# Mutating a nanobody against bacterial thioredoxin

Target, bacterial thioredoxin: MMLHTKLNHIESTQQYQELLSSGKKIAVVCGRMGPMCIPVYDVMDSLKTKYPDVEFMDMEFDAPVAAETIRRLPETRSFQGLPFTVYFRDGKVAAATSSIQNKQQVKEILDAKLK

Starting nanobody, numbered sequentially along the chain: QVQLVESGGGLVQAGGSLRLSCAASGRTSSIKATGWFRQAQGKEREFVATIVMRSGETYYTNSVKGRFTISRDDATNTVYLQMNSLKPEDTAIYYCAAHARYRDPLTGLWIPEDYWGQGTQVTVSS

Structure prediction before any mutation:
């Protein structure tokens, strides 16, 4: 199952673990092709060139990898809506949000937490 | 379970206006956001606008900013898309979509669900 976005996809737990262990800055948008998710994928795609040191990734919410990773995080367990957006720095969660976000909201998190 | 019914589509001249309605029924208290998408013939469905029910925050794709306004009437469980300054490029089937959630009583986890209407045609003549 693959999201129809311009973002690179996390499709396996091994890929997720390799990204976190790399020490890279990562933004993962875990969702579906639904009304609150699509705008966030678009925001992330629009920010790739301004934040070249951040890996912008998506992950399908209903895929096994999501159940094994993003959906098990303490930071996301109480979230009530999609997408789950999680920001990693040095293999650790630096921030997490649920639901739709606009470009300014995402930029504020990137500047505050992933700089 | 949520049902969505769109109405208000039709034929309009370029520069004109239309207002689309999306009436929700069923478990409407479970809806967190309602949005509009459109699909032109031969193209993929694209995002138009979303309103978050609790906050009232709105989000628009760039091509409709300043021309389209999404709004809601909580008393009637209806979301509107006011479309002004219409262009031939706005011609499409317009779909209402809702993002809802419910609590799974067995696990205690929140289960997200997306609902779609059947669509209403908007045709903008030049």
């Amino acid at each position: 199952m693959m999201l129809h976005t311009k973002l690179n996809h996390i499709e396996s737990t091994q890929q997720y673990q390799e990204l976190l262990s790399s020490g890279k800055k990562i933004a993962v948008v875990c969702g579906r092709m639904g009304p609150m998710c699509i705008p966030v994928y678009d925001v992330m795609d629009s920010l790739k060139t301004k934040y070249p040191d951040v890996e912008f990734m998506d992950m399908e919410f209903d895929a096994p990898v999501a159940a094994e990773t993003i959906r098990r995080l303490p930071e996301t367990r109480s979230f009530q809506g999609l997408p789950f957006t999680v920001y990693f720095r040095d293999g650790k969660v630096a921030a997490a949000t649920s639901s739709i976000q606009n470009k300014q909201q995402v930029k504020e998190i990137l500047d505050a937490k992933l700089k | 379970q949520v049902q969505l019914v769109e109405s208000g589509g039709g034929l309009v001249q370029a520069g004109g206006s239309l207002r689309l309605s999306c009436a929700a029924s069923g478990r409407t208290s479970s809806i967190k956001a309602t949005g509009w998408f459109r699909q032109a013939q031969g193209k993929e469905r694209e995002f138009v606008a979303t309103i978050v029910m609790r906050s009232g925050e709105t989000y628009y794709t760039n091509s409709v900013k300043g021309r389209f306004t999404i709004s809601r009437d909580d008393a009637t469980n209806t979301v509107y898309l006011q479309m002004n300054s219409l262009k031939p490029e706005d011609t499409a089937i317009y779909y209402c979509a809702a993002h809802a959630r419910y609590r799974d009583p067995l696990t205690g986890l929140w289960i997200p669900e997306d609902y779609w209407g059947q669509g209403t045609q908007v045709t903008v003549s030049s």

Nothing was measured in the lab: every structure and outcome here is a computational prediction.

Round 1. The nanobody's CDR3 residue Asp114, which only grazed the target's Arg32, Gly34 and Pro35, was mutated to Ser. The design ranked far lower than the start and could not be placed reliably on the target. Such faint contacts did not explain so large a loss.

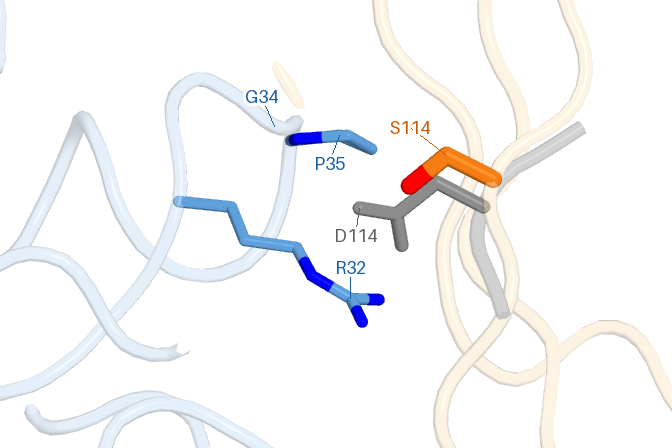
Asp114 to Ser near target Arg32, Gly34 and Pro35, with the old side chain gray, the new one orange and target residues blue. Only one of the repeated predictions is pictured each time, with dashes for its possible hydrogen bonds; a bond that most other predictions lack is treated as absent in the text.

Round 2. Tyr59 to Arg in CDR2 came with Arg101 to Phe in CDR3. Tyr59 had rested against target Ile100, Gln101 and Asn102, while Arg101 had hydrogen-bonded to target Gln80. Computed binding went down. Phe101 reached Gln80, Gly81, Leu82 and Phe84 but lost the hydrogen bond, and Arg59 retained only Asn102. Either loss might have been responsible.

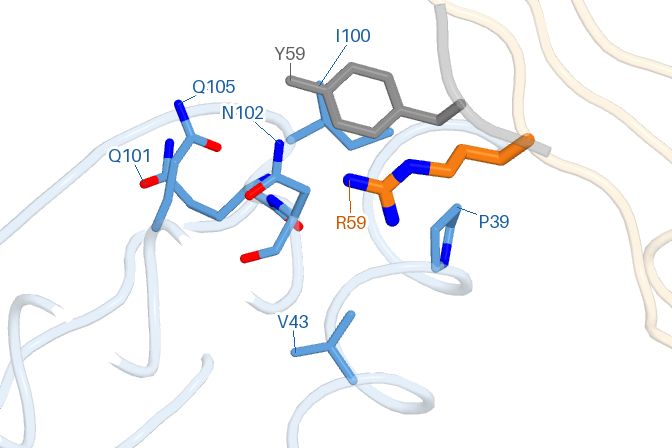
Tyr59 to Arg near target Pro39, Ile100, Gln101 and Asn102.

Round 3. Ala33 to Leu, at a CDR1 position touching target Met36, was paired with Tyr59 to Glu, beside target Ile100, Gln101 and Asn102. The pair was expected to reduce affinity greatly. Leu33 added Pro35 and Ile100, while Glu59 kept only Asn102, now hydrogen-bonded. The nanobody's His99 lost its bond to the target's Leu82 backbone. Crowding at 33 or removing the ring at 59 may have disturbed the fit.

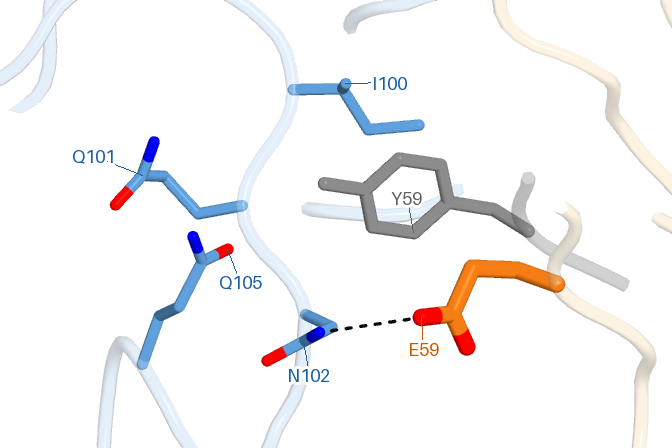
Tyr59 to Glu near target Ile100, Gln101 and Asn102.

Round 4. His99 to Tyr altered a CDR3 residue that lay against target Met36 and Leu82 and hydrogen-bonded to the Leu82 backbone. This design ranked higher and became the current lead. Tyr99 preserved those interactions and added Pro35, although the nanobody's Arg101 lost a hydrogen bond to Gln80. The larger ring probably filled this nonpolar patch better.

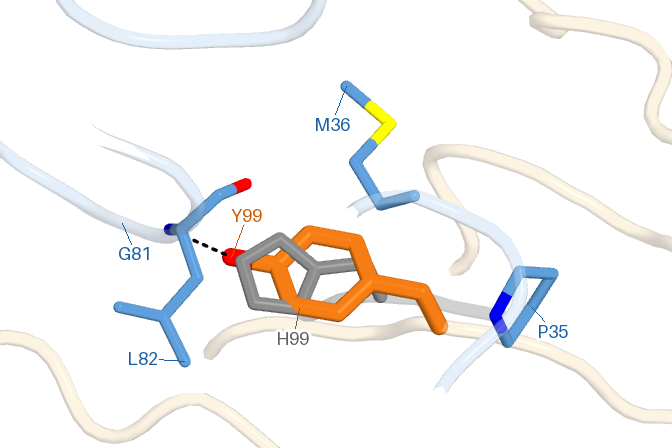
His99 to Tyr among target Pro35, Met36, Gly81 and Leu82.

Round 5. Asp114 to Tyr revisited the light contact with target Arg32, Gly34 and Pro35. The design fell far below the current lead, with no dependable binding arrangement. Since both small and large neutral replacements fared badly, the aspartate's charge may have complemented Arg32 or supported the shape of CDR3.

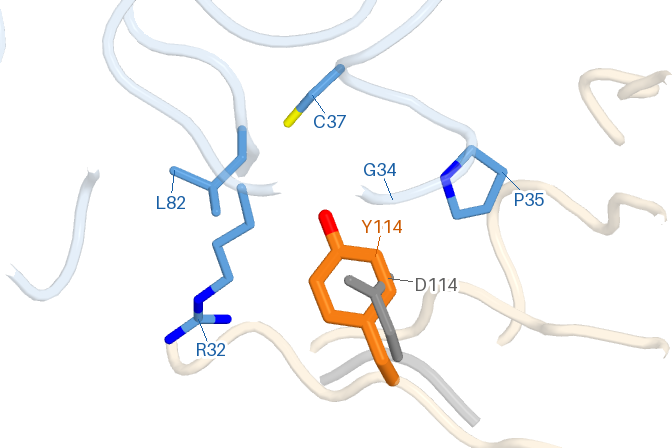
Asp114 to Tyr near target Arg32, Gly34 and Pro35.

Round 6. The CDR3 mutation Pro112 to Phe replaced a residue touching target Phe61 and Leu82, whose backbone hydrogen-bonded to target Arg32. Computed binding went up, and Phe112 joined Tyr99 in the current lead. It retained every interaction and extended to Gln80, Gly81 and Phe84, apparently covering hydrophobic surface beyond proline's reach.

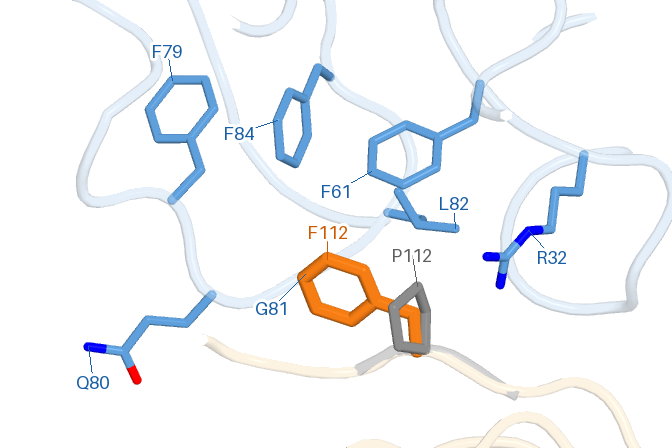
Pro112 to Phe among target Arg32, Phe61, Gln80, Leu82 and Phe84.

Round 7. Tyr99, which contacted target Pro35, Met36 and Leu82 and bonded to the Leu82 backbone, became Ile. Predicted affinity dropped sharply. Ile99 still met Met36 and Leu82, but lacked Pro35 and the hydrogen bond. Hydrophobicity alone seemed insufficient at a site where His and Tyr had each offered a polar group.

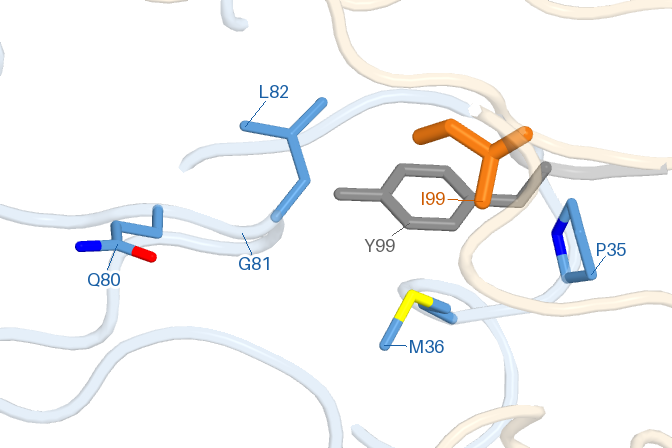
Tyr99 to Ile near target Pro35, Met36 and Leu82.

Round 8. Lys32 to Gln in CDR1 accompanied Tyr59 to Phe. In the current lead, Lys32 brushed target Met36, and Tyr59 lay against target Pro39, Ile100 and Asn102. Together they ranked higher, and both were carried forward. Contacts at both positions were unchanged and did not explain the gain. Removing a charge or a hydroxyl might have eased burial, but neither mutation was tested alone.

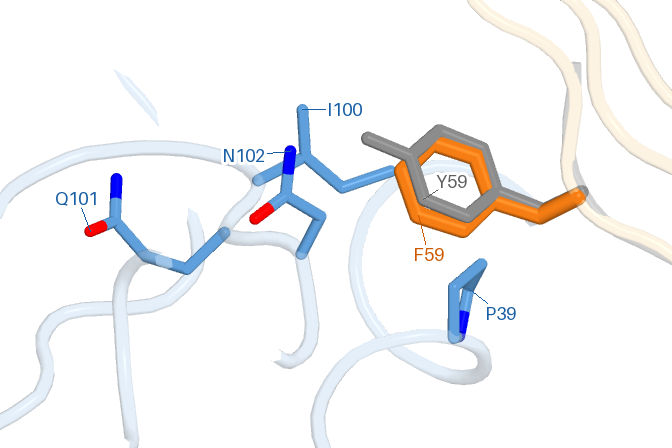
Tyr59 to Phe beside target Pro39, Ile100, Gln101 and Asn102.

Round 9. Ala97 to Leu enlarged a side chain at the base of CDR3 that touched target Pro35. Computed binding fell steeply. Leu97 still met Pro35, but the nanobody's framework residues Phe37 and Phe47 lost Pro35 and Pro39, respectively. The extra bulk probably pushed the two surfaces apart.

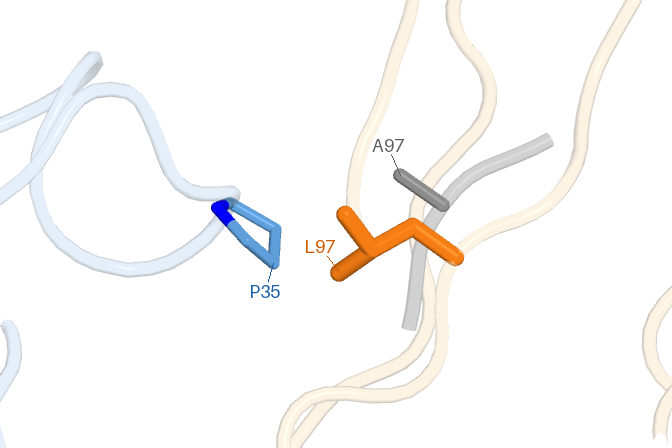
Ala97 to Leu beside target Pro35.

Round 10. Glu113, a CDR3 residue in marginal contact with target Arg32, was mutated to Gln. The ranking hardly moved, so the current lead stayed. Gln113 made the same faint contact, suggesting that this charge mattered little, unlike the neighboring aspartate.

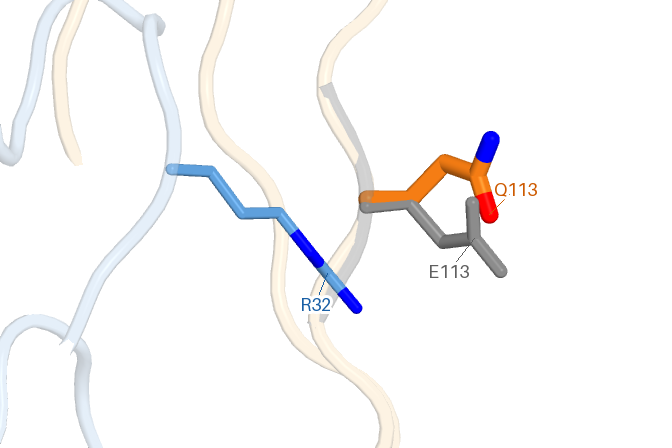
Glu113 to Gln near target Arg32.

Round 11. Gly35 to Ser added a side chain at a CDR1 position that skimmed the target's Pro35. A large reduction in affinity was predicted. Ser35 made little contact itself, but the nanobody's Thr50 lost its hydrogen bond to the Pro35 backbone, and Phe37 and Phe47 lost target Gly34 and Ile38. Even a small side chain apparently unsettled the seating of Pro35.

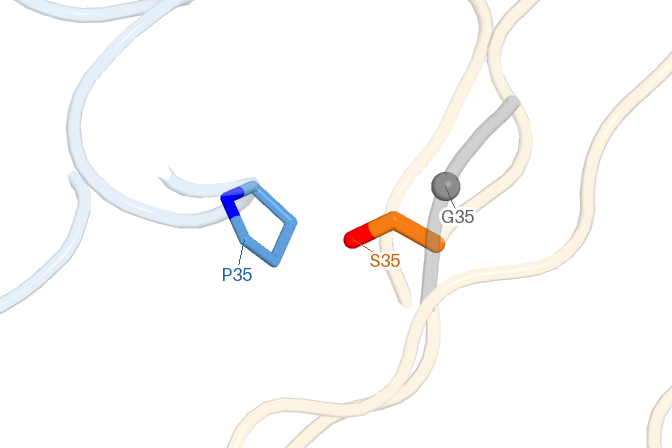
Nanobody Gly35 to Ser beside target Pro35.

Round 12. Gly35 to Met was combined with Thr50 to Phe in CDR2. Both original residues bordered target Pro35, with Thr50 hydrogen-bonding to its backbone. The design ranked far lower. Met35 touched Pro35 and Met36, whereas Phe50 met Ile100 and could not make the bond. Framework contacts with Gly34 and Ile38 again vanished, consistent with crowding, though either mutation could have contributed.

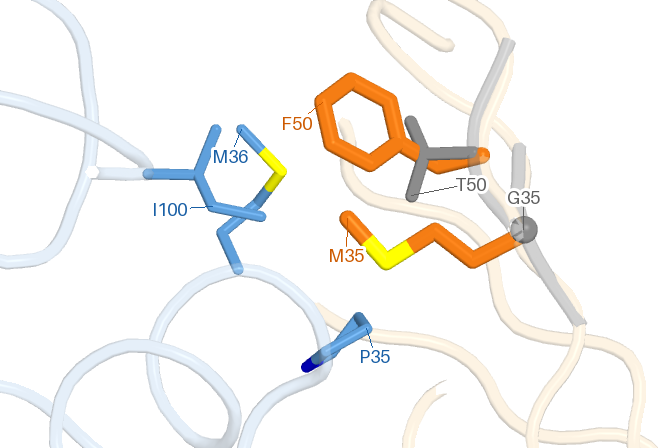
Gly35 to Met and Thr50 to Phe near target Pro35, Met36 and Ile100, with the old binder overlaid on the new pose.

Round 13. Trp110 to Ser removed a large CDR3 ring that leaned on target Gln80. Computed binding was essentially unchanged, and the mutation was not kept. Ser110 only skirted Phe79 and Gln80, so the tryptophan's contact had probably contributed little.

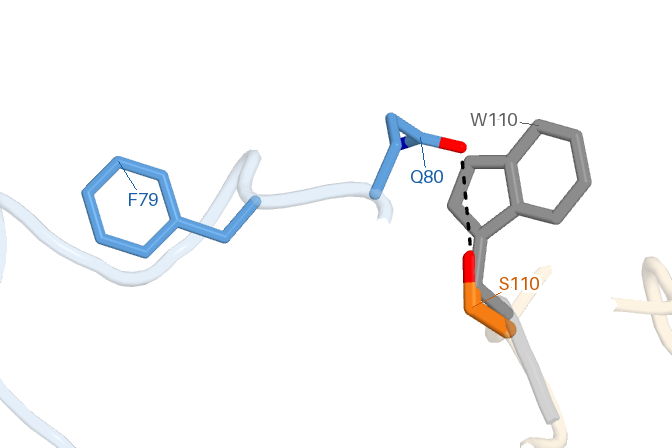
Trp110 to Ser near target Phe79 and Gln80.

Round 14. Phe112 to Tyr added a hydroxyl to the ring nestled among target Phe61, Gln80, Gly81, Leu82 and Phe84. It ranked about level with the current lead, which kept Phe. Tyr112 held the backbone bond to Arg32 and gained hydrogen bonds to the Phe79 and Gly81 backbones, but lost Phe84. These changes may have canceled out.

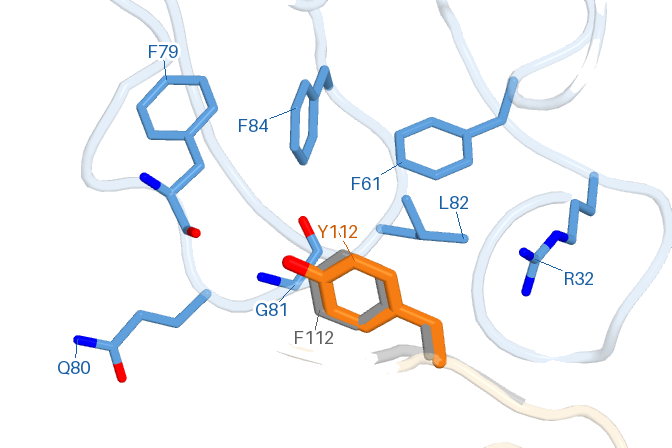
Phe112 to Tyr among target Phe61, Phe79, Gly81, Leu82 and Phe84.

Round 15. Phe59 to Ile was paired with Phe112 to Tyr. Phe59 had covered target Pro39, Ile100 and Asn102, and Phe112 the patch around target Phe61 and Leu82. Computed binding went down markedly. Ile59 reached only Ile100, while Tyr112 lost Phe84 and lacked its extra hydrogen bonds. Because Tyr112 alone had been neutral, the likelier cause was Ile59, too short to span the site.

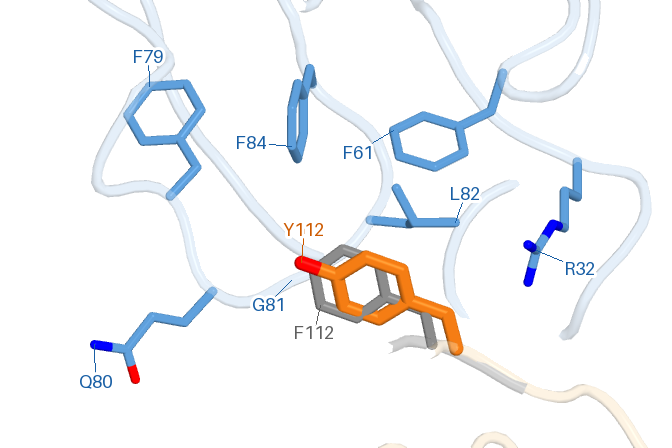
Phe112 to Tyr near target Arg32, Phe61, Gln80 and Leu82.

Round 16. Tyr99 to Trp came with Phe112 to Tyr. Both original rings touched target Leu82, and Tyr99 also bonded to its backbone and met Pro35 and Met36. The combination was expected to reduce affinity substantially. Trp99 kept all three neighbors but lost the hydrogen bond, and Tyr112 lost Gly81 and Phe84. Given round 14, Trp99 was the likelier cause, perhaps also crowding the ring at 112.

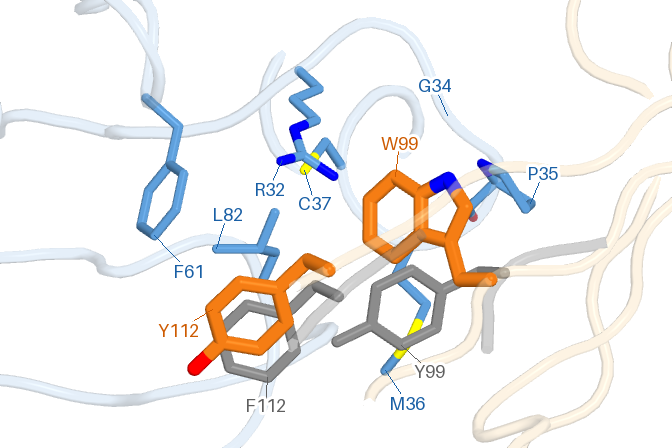
Tyr99 to Trp and Phe112 to Tyr near target Pro35, Met36, Phe61 and Leu82.

The best design came from round 8 and carried Lys32 to Gln, Tyr59 to Phe, His99 to Tyr and Pro112 to Phe. It ranked far higher than the start, with a confidently predicted interface.

Final nanobody: QVQLVESGGGLVQAGGSLRLSCAASGRTSSIQATGWFRQAQGKEREFVATIVMRSGETFYTNSVKGRFTISRDDATNTVYLQMNSLKPEDTAIYYCAAYARYRDPLTGLWIFEDYWGQGTQVTVSS

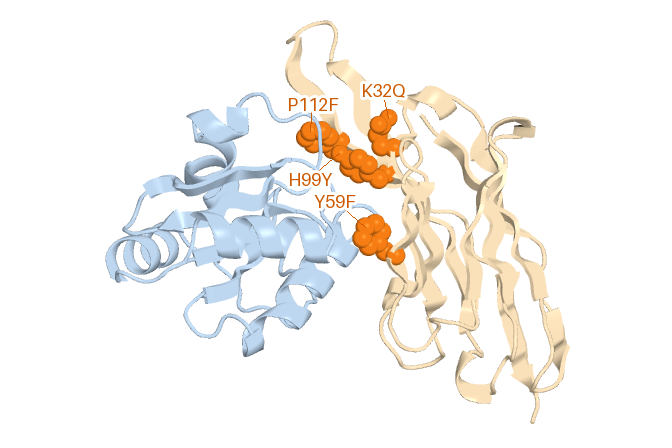
The final complex, with the target pale blue, the nanobody pale orange and side chains differing from the start as orange spheres.

Against this thioredoxin, the predictions favored three aromatic side chains on the nanobody. Tyr99 bridged target Pro35, Met36 and Leu82 while hydrogen-bonding to the Leu82 backbone. Phe or Tyr at 112 covered target Phe61 and Leu82, and Phe59 spanned target Pro39, Ile100 and Asn102. Around target Pro35, they favored small nanobody residues, Gly35, Ala97 and the hydrogen-bonding Thr50, which appeared to let framework Phe37 and Phe47 sit close. Asp114 was best retained despite its sparse contacts, whereas positions 110 and 113 tolerated substitution. The predictions argued against adding bulk near target Pro35, giving up the hydrogen bond at 99, and, less conclusively, replacing the ring at 59 with a charged or branched side chain.